The target is an endonuclease from Bacteroidota.

Target sequence: MKYYVYVLKSTMIEKHYVGFSTNVPRRLREHNAGKNRSTKPYRPYEILFIEAFDNKEGALSREKFLKSGQGREYIKKASWRNPPEADRLNTSPPMAGRI

Starting antibody Fv, numbered sequentially along each chain: VH: EVQLLESGGGLVQPGGSLRLSCAASGFTSSARIMSWVRQAPGKGLEWVSSIFSSFGFIYYADSVKGRFTISRDNSKNTLYLQMNSLRAEDTAVYYCARPNAYYSGSLNPLDVWGQGTTVTVSS VL: QAVLTQPASLSASPGASASLTCTLRSGDSDIPYWMYWYQQKPGSPPQYLLRYLNDSHKQQGSGVPSRFSGSKDASANAGILLISGLQSEDEADYYCMIWDFLIIVFGGGTKLTVL

A model of the two together, with the target as the first chain:
Amino acid sequence: MKYYVYVLKSTMIEKHYVGFSTNVPRRLREHNAGKNRSTKPYRPYEILFIEAFDNKEGALSREKFLKSGQGREYIKKASWRNPPEADRLNTSPPMAGRI
Amino acid sequence: EVQLLESGGGLVQPGGSLRLSCAASGFTSSARIMSWVRQAPGKGLEWVSSIFSSFGFIYYADSVKGRFTISRDNSKNTLYLQMNSLRAEDTAVYYCARPNAYYSGSLNPLDVWGQGTTVTVSS
Amino acid sequence: QAVLTQPASLSASPGASASLTCTLRSGDSDIPYWMYWYQQKPGSPPQYLLRYLNDSHKQQGSGVPSRFSGSKDASANAGILLISGLQSEDEADYYCMIWDFLIIVFGGGTKLTVL
Repeated sequence: MKYYVYVLKSTMIEKHYVGFSTNVPRRLREHNAGKNRSTKPYRPYEILFIEAFDNKEGALSREKFLKSGQGREYIKKASWRNPPEADRLNTSPPMAGRI
Repeated sequence: EVQLLESGGGLVQPGGSLRLSCAASGFTSSARIMSWVRQAPGKGLEWVSSIFSSFGFIYYADSVKGRFTISRDNSKNTLYLQMNSLRAEDTAVYYCARPNAYYSGSLNPLDVWGQGTTVTVSS
Repeated sequence: QAVLTQPASLSASPGASASLTCTLRSGDSDIPYWMYWYQQKPGSPPQYLLRYLNDSHKQQGSGVPSRFSGSKDASANAGILLISGLQSEDEADYYCMIWDFLIIVFGGGTKLTVL
């Protein structure tokens, strides 16, 4: 059985949700149906990334990291700060090297 | 900019098989979804299948499930659709489509399309 | 699974406006959704036009003129593509689309004739 740590991103604003589950599509559906108070106002959410683990302990440890300050910085780099729904140049270098 | 080119279409008898390819060129990101969308002559767009390359999820339309297999070779930047047990109703132009490279996440528009490849299933 | 329904055809005069509707039927009527719109001309692949969630959250496709805009009619559970100042080159098929979680649903398409 696989355990997943997943990161959801709001499609409305710069906001993330970190969770753990054996069924990520079901959790995404629950979030977008309004069943979680912290995600409900900024729906719909989308999957940013998922990490798979063979055991529950590894998944829980990773979830704890991603909820920490260092984890939030990791997620910010992974998500890229795209302008909200405005014209974006897809030929631009990564934000860290942007000219 | 990403460009997509489909190939592998042709004429095939019912019950036959074809393998479609979609070659991607330009900048590509490991976090991308890629999709197959088809259009029967004179009809609308029909989603066929998607692969979420960064987390390995694969989804099929009910009309093709069990007969079609989507796959991707990241080393060749190529998306595939293996089509088995073909039926007359599978006759269509097959497009590959994906989000542009700068999108993150899973709920993006399909804003990069190939020209399509034609599959004809006829006796 | 969600179903998107569009009228099969619509006609309008050059310079006028066309309002193309796309009605969503789903078991979960209160789930917010982005409505995506595509234009397709004969012999060509579809071209992404825009997406719309609400007036504060919308996105125009690259190079798509501002006379194309999105809206919704919440009472009808429908998305709307508005094309103002119609030009002859706007004659095309128009498709709506949503993500039903991780699968894609297209509407049946509307053929817009400009006469």

All structures here are generated by a model, and the effects on binding are predicted from them rather than measured.

What happens with heavy-chain S106->L + light-chain I31->W? The mutant is strongly disfavored by the calculation. In the starting design, heavy-chain S106 hydrogen-bonds through its backbone to target E46 and I47, and through its hydroxyl to the I47 backbone, while light-chain I31 rests against target N32 and A33. Leucine has no hydroxyl, and both replacements add bulk. The mutant cannot be placed reliably on the target, so a lost bond and crowding remain only plausible causes.

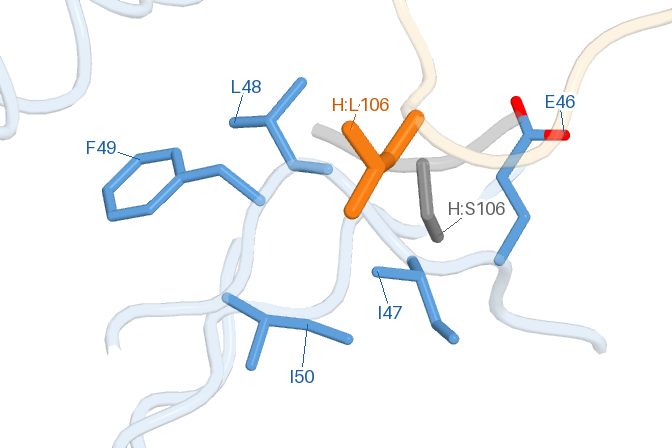
Heavy-chain S106->L beside target E46, I47 and L48, with the old side chain in gray, the new one in orange and target residues in blue. Dashes in these pictures mark polar contacts in a single prediction; the text goes by what most predictions agree on, which may be fewer bonds.

How does heavy-chain L107->K + light-chain H57->F fare? It too is heavily disfavored. Heavy-chain L107 lies against target E46 and bonds to it through the backbone, and light-chain H57 touches target M12. A lysine near a glutamate might suggest a salt bridge, but no dependable complex emerges to show one, or to tell which mutation does the harm.

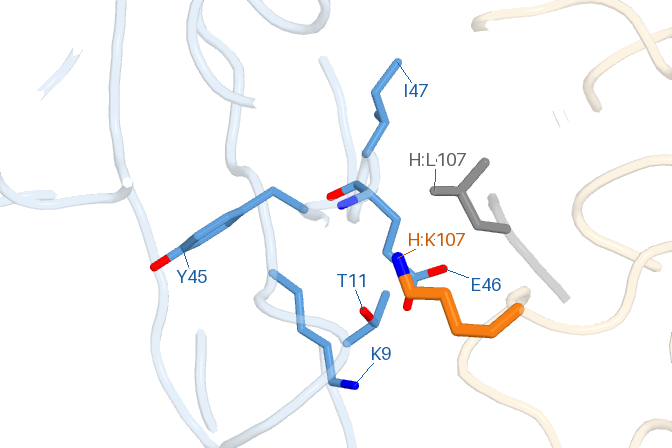
Heavy-chain L107->K, overlaid on the earlier pose, near target Y45, E46 and I47.

What about heavy-chain S30->N + light-chain I31->G + light-chain P32->R? The calculation disfavors it. Heavy-chain position 30 has no stable contact either way. In the light chain, G31 gives up target N32 and A33, while R32 loses target P44, bonds to the backbone of target P41 and brings its positive charge close to target R43. The binder shifts, and light-chain D30 gains a salt bridge to that arginine, apparently too little to offset the lost packing and likely repulsion.

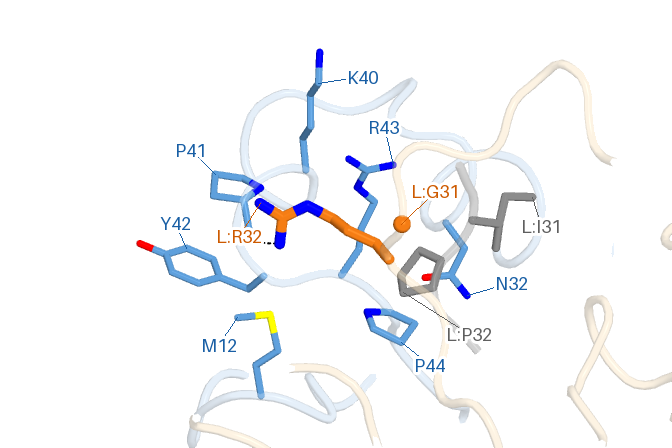
Light-chain P32->R + I31->G with target N32, P41, R43 and P44.

Does heavy-chain S106->R + light-chain F101->Y help or hurt? It is disfavored by a wide margin. A long, charged side chain replaces the serine that bonds to target I47, and the light-chain ring lying against target R29 acquires a hydroxyl. Losing the serine is a reasonable suspect, though there is no trustworthy pose to check this against.

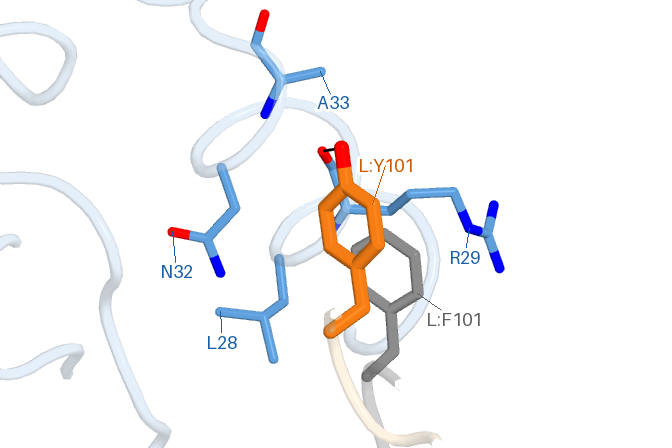
Light-chain F101->Y near target L28, R29, N32 and A33.

Where does heavy-chain F52->Y + G56->D land? This mutant is favored by the calculation and becomes the best design so far, with both mutations carried forward. Heavy-chain F52 has no lasting contact, whereas Y52 settles against target I50, a hydrophobic strand residue. Heavy-chain position 56 stays unengaged. As the pose adjusts, heavy-chain F55 leaves target I47, and light-chain L102 leaves target P25 and L28. The tyrosine's packing may explain the gain, but an indirect effect of the aspartate is also possible.

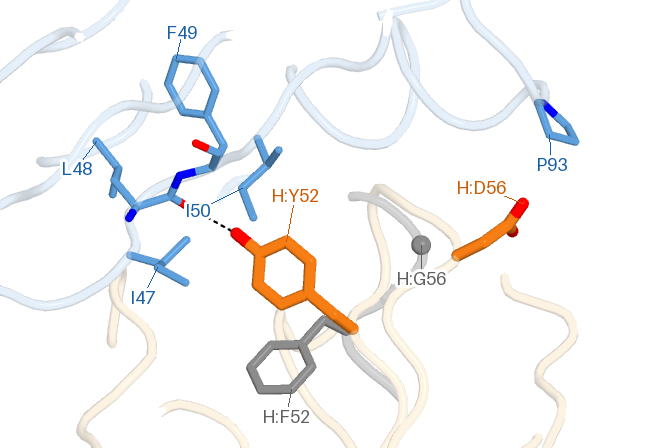
Heavy-chain F52->Y + G56->D near target I47, F49 and I50, with the old binder overlaid on the new pose.

What follows from heavy-chain F55->Y + light-chain F101->K? The calculation strongly disfavors the pair. In the best design so far, heavy-chain F55 covers target I50, E51 and A52, and light-chain F101 meets target L28 and R29. Lysine would trade an aromatic surface for a positive charge beside an arginine, which seems a poor match. With no reliable placement of the mutant, the tyrosine cannot be cleared either.

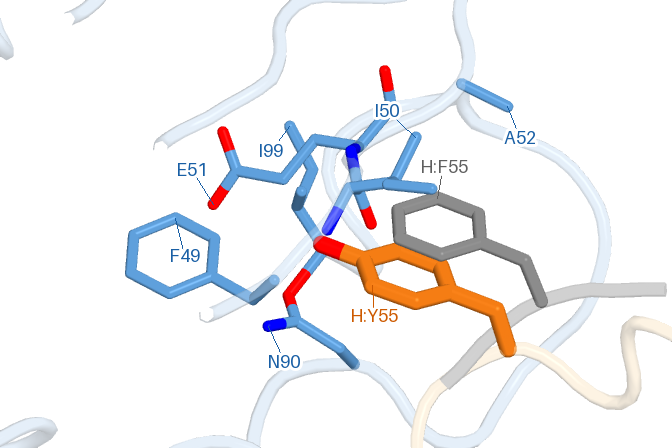
Heavy-chain F55->Y, overlaid on the earlier pose, beside target I50, E51 and A52.

How does heavy-chain S30->G + heavy-chain Y52->F + light-chain P32->R compare? It is disfavored. Heavy-chain position 30 grazes target N82 with either residue, but returning to F52 loses the contact with target I50. Light-chain R32 again abandons target P44 and sits near the like charge of target R43. These costs seem to outweigh its new backbone bond to target N32 and a salt bridge from light-chain D30 to target R43.

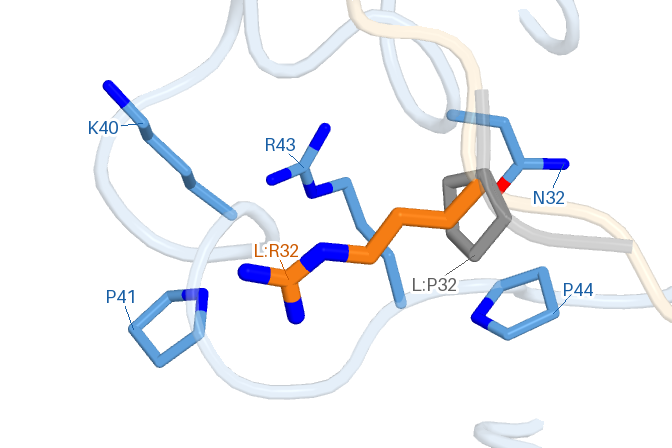
Light-chain P32->R among target N32, P41, R43 and P44.

Which way does heavy-chain F57->Y + N100->Q + L107->R go? The calculation disfavors this one as well. In a shifted pose, heavy-chain Y57 keeps target I50 and exchanges target Y4 for P25, while position 100 remains without a partner. Heavy-chain R107 adds a hydrogen bond to the backbone of target Y45 but forms no salt bridge with neighboring E46. Meanwhile heavy-chain S106 loses its packing against target I47, so the added bond may come at the expense of a close fit along the strand.

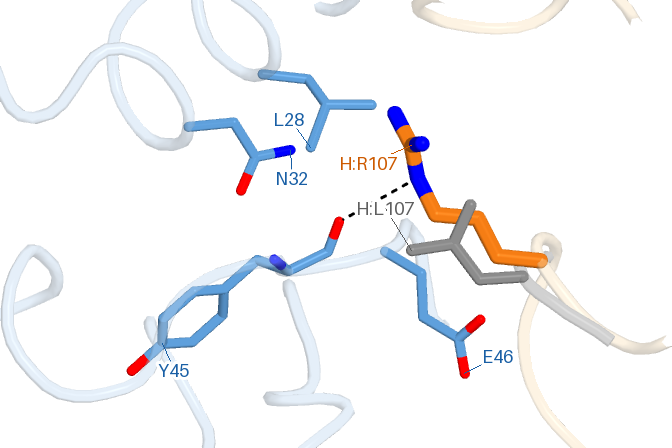
Heavy-chain L107->R near target Y45 and E46, with the old binder overlaid on the new pose.

What should we expect of heavy-chain S30->G + Y102->G? The pair is favored, and both glycines enter the best design so far. Heavy-chain G30 brushes target N82 just as serine does. Heavy-chain Y102, which touches target L89 in the starting design, has no steady partner by this stage, and neither does G102. The contacts do not explain the gain, though glycine might let the loops relax.

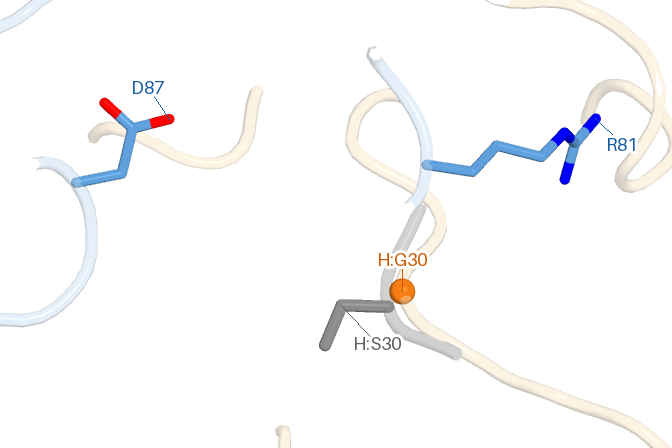
Heavy-chain S30->G with target R81 and D87.

And what of heavy-chain S106->N + light-chain H57->L? This mutant is sharply disfavored by the calculation. Heavy-chain S106 both bonds to and nestles against target I47, and light-chain H57 does the same with target M12. Leucine cannot supply histidine's hydrogen bond, and asparagine, though polar, is larger than serine. No credible pose results. Three mutants that enlarge heavy-chain position 106 have now fared very poorly, suggesting a tight space, although each carries a second mutation.

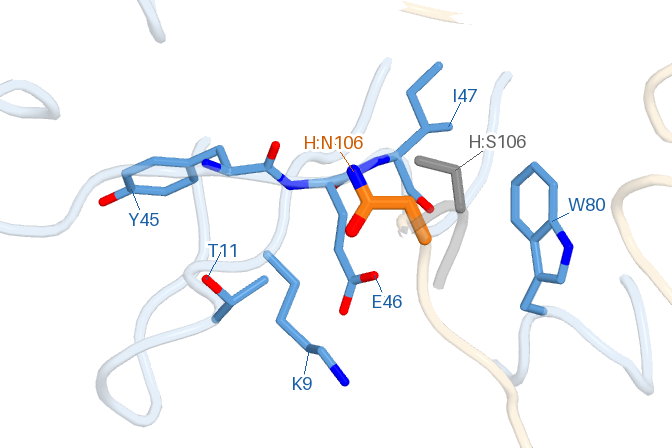
Heavy-chain S106->N, overlaid on the earlier pose, near target Y45, E46 and I47.

Is heavy-chain G30->E + heavy-chain Y59->V + light-chain D100->Q a gain or a loss? A loss: the calculation disfavors it. Heavy-chain position 30 moves its glancing contact from target N82 to P84. Faint contacts from heavy-chain Y59 to target P25 and from light-chain D100 to target R29 disappear. The pose also shifts, with light-chain L102 displacing F101 on target P25. Removing a negative charge near target R29 may matter, but such small changes identify no clear cause.

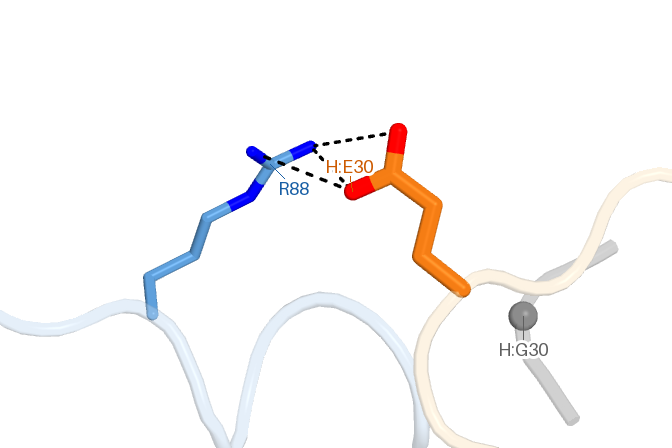
Heavy-chain G30->E near target R88, with the old binder overlaid on the new pose.

What does heavy-chain R32->I + light-chain P32->I do? The result is disfavored. Heavy-chain R32 forms a salt bridge with target D87, bonds to the backbone of target L48 and leans on target P83. Isoleucine, shorter and uncharged, only skims target I47 and L48. Light-chain I32 retains target R43 but loses P44, and the binder shifts. Losing arginine's polar links is probably costly, though either mutation could contribute.

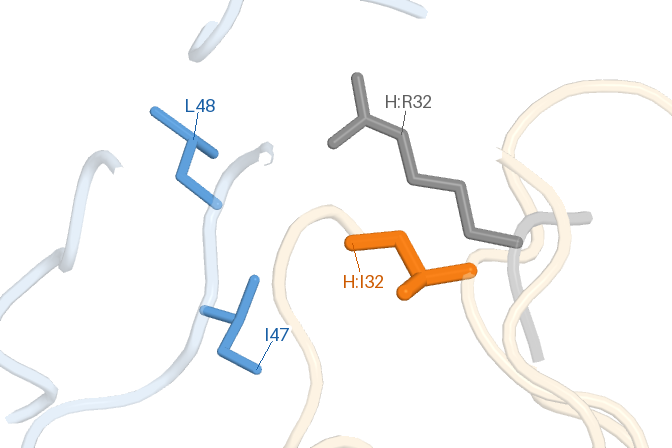
Heavy-chain R32->I beside target I47 and L48, with the old binder overlaid on the new pose.

How is heavy-chain G30->N + G102->R judged? It is neither favored nor disfavored, so the glycines stay. Heavy-chain N30 loses a faint touch on target N82, and heavy-chain R102 only just reaches target W80. Although the pose moves, both positions appear peripheral enough to accept these side chains.

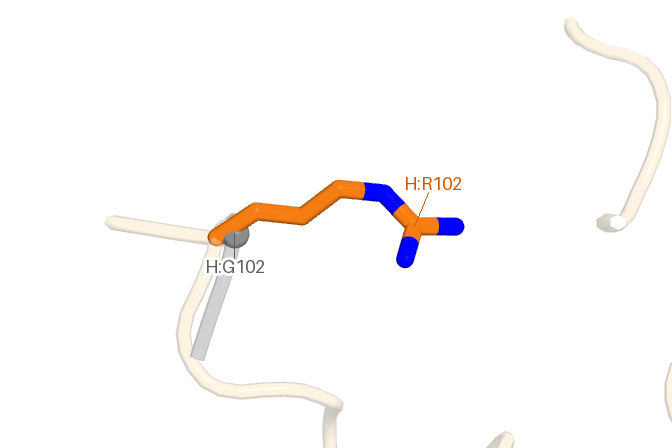
Heavy-chain G102->R, with no target residue close enough to be drawn.

Where does heavy-chain N100->E + light-chain F101->W stand? Against the best design so far, it is disfavored by the calculation. Neither residue at heavy-chain position 100 keeps hold of the target. Light-chain F101 lies on the nonpolar target residues P25 and L28, whereas W101 rests on target R29 instead, and heavy-chain D56 picks up a contact with target Y4. The larger ring may fit that hydrophobic patch less well, though the added negative charge could also play a part.

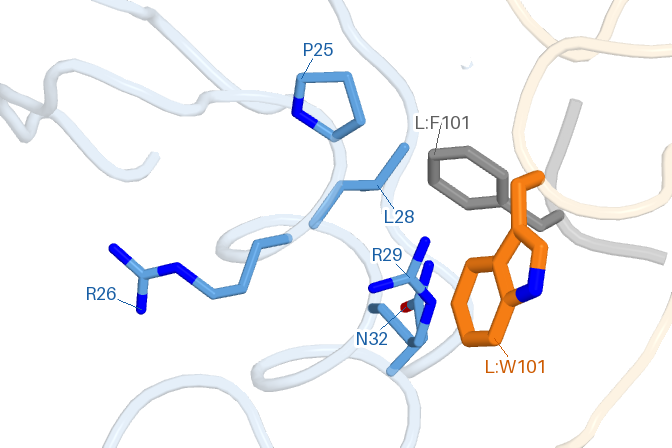
Light-chain F101->W beside target P25, L28 and R29.

What comes of heavy-chain G30->S + heavy-chain S53->T + light-chain L53->I? The calculation favors it, and all three mutations are kept. The restored heavy-chain S30 now rests on target P84, heavy-chain T53 makes no stable contact, and light-chain I53 preserves leucine's hydrophobic contacts with target M12 and P44. Heavy-chain Y52 also gains packing and a hydrogen bond with target D87. The adjacent threonine may help orient that tyrosine, but no single mutation can take the credit.

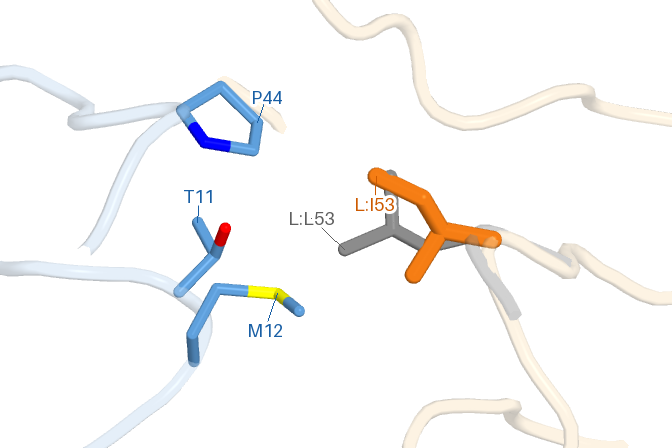
Light-chain L53->I beside target T11, M12 and P44.

This mutant is the best overall, and the calculation strongly favors it over the start. Its net mutations are heavy-chain F52->Y + S53->T + G56->D + Y102->G and light-chain L53->I.

Final sequence: VH: EVQLLESGGGLVQPGGSLRLSCAASGFTSSARIMSWVRQAPGKGLEWVSSIYTSFDFIYYADSVKGRFTISRDNSKNTLYLQMNSLRAEDTAVYYCARPNAGYSGSLNPLDVWGQGTTVTVSS VL: QAVLTQPASLSASPGASASLTCTLRSGDSDIPYWMYWYQQKPGSPPQYLLRYINDSHKQQGSGVPSRFSGSKDASANAGILLISGLQSEDEADYYCMIWDFLIIVFGGGTKLTVL

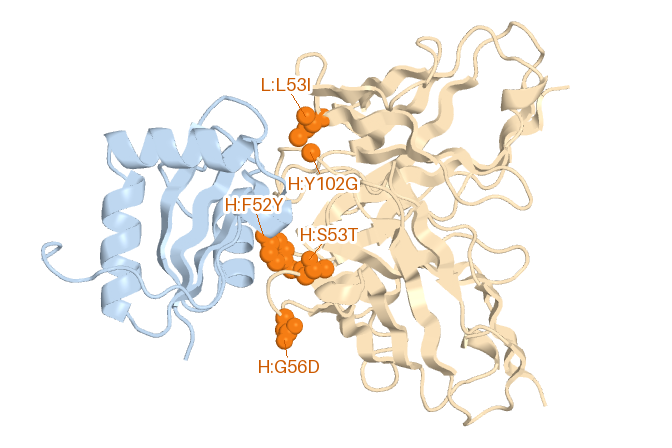
The whole final complex, with the target in pale blue, the binder in pale orange and side chains that differ from the start as orange spheres.

What, then, does this target want from a binder? The predictions favor a close fit along the target strand from E46 to I50. That means a small, hydrogen-bonding serine at heavy-chain 106, leucine at 107, and aromatic rings at 52, 55 and 57 around target I50. They also favor polar partners for target D87: a salt bridge from heavy-chain R32 and hydrogen bonds from heavy-chain Y52 and S54.

On the light chain, the favored design places nonpolar P32, W34 and I53 around target P44, I31 against target N32 and A33, and a hydrogen-bonding H57 at target M12. Light-chain F101 covers the hydrophobic patch of target P25, L28 and I47, while light-chain D100 pairs with the charge of target R29.

Because the mutations come in groups, the cautions are inferences. The predictions argue against enlarging heavy-chain S106, putting positive charge at heavy-chain 107, removing heavy-chain R32, or replacing light-chain I31, P32, H57 or F101. They leave the most room for variation at heavy-chain positions 30 and 102, on the edge of the interface.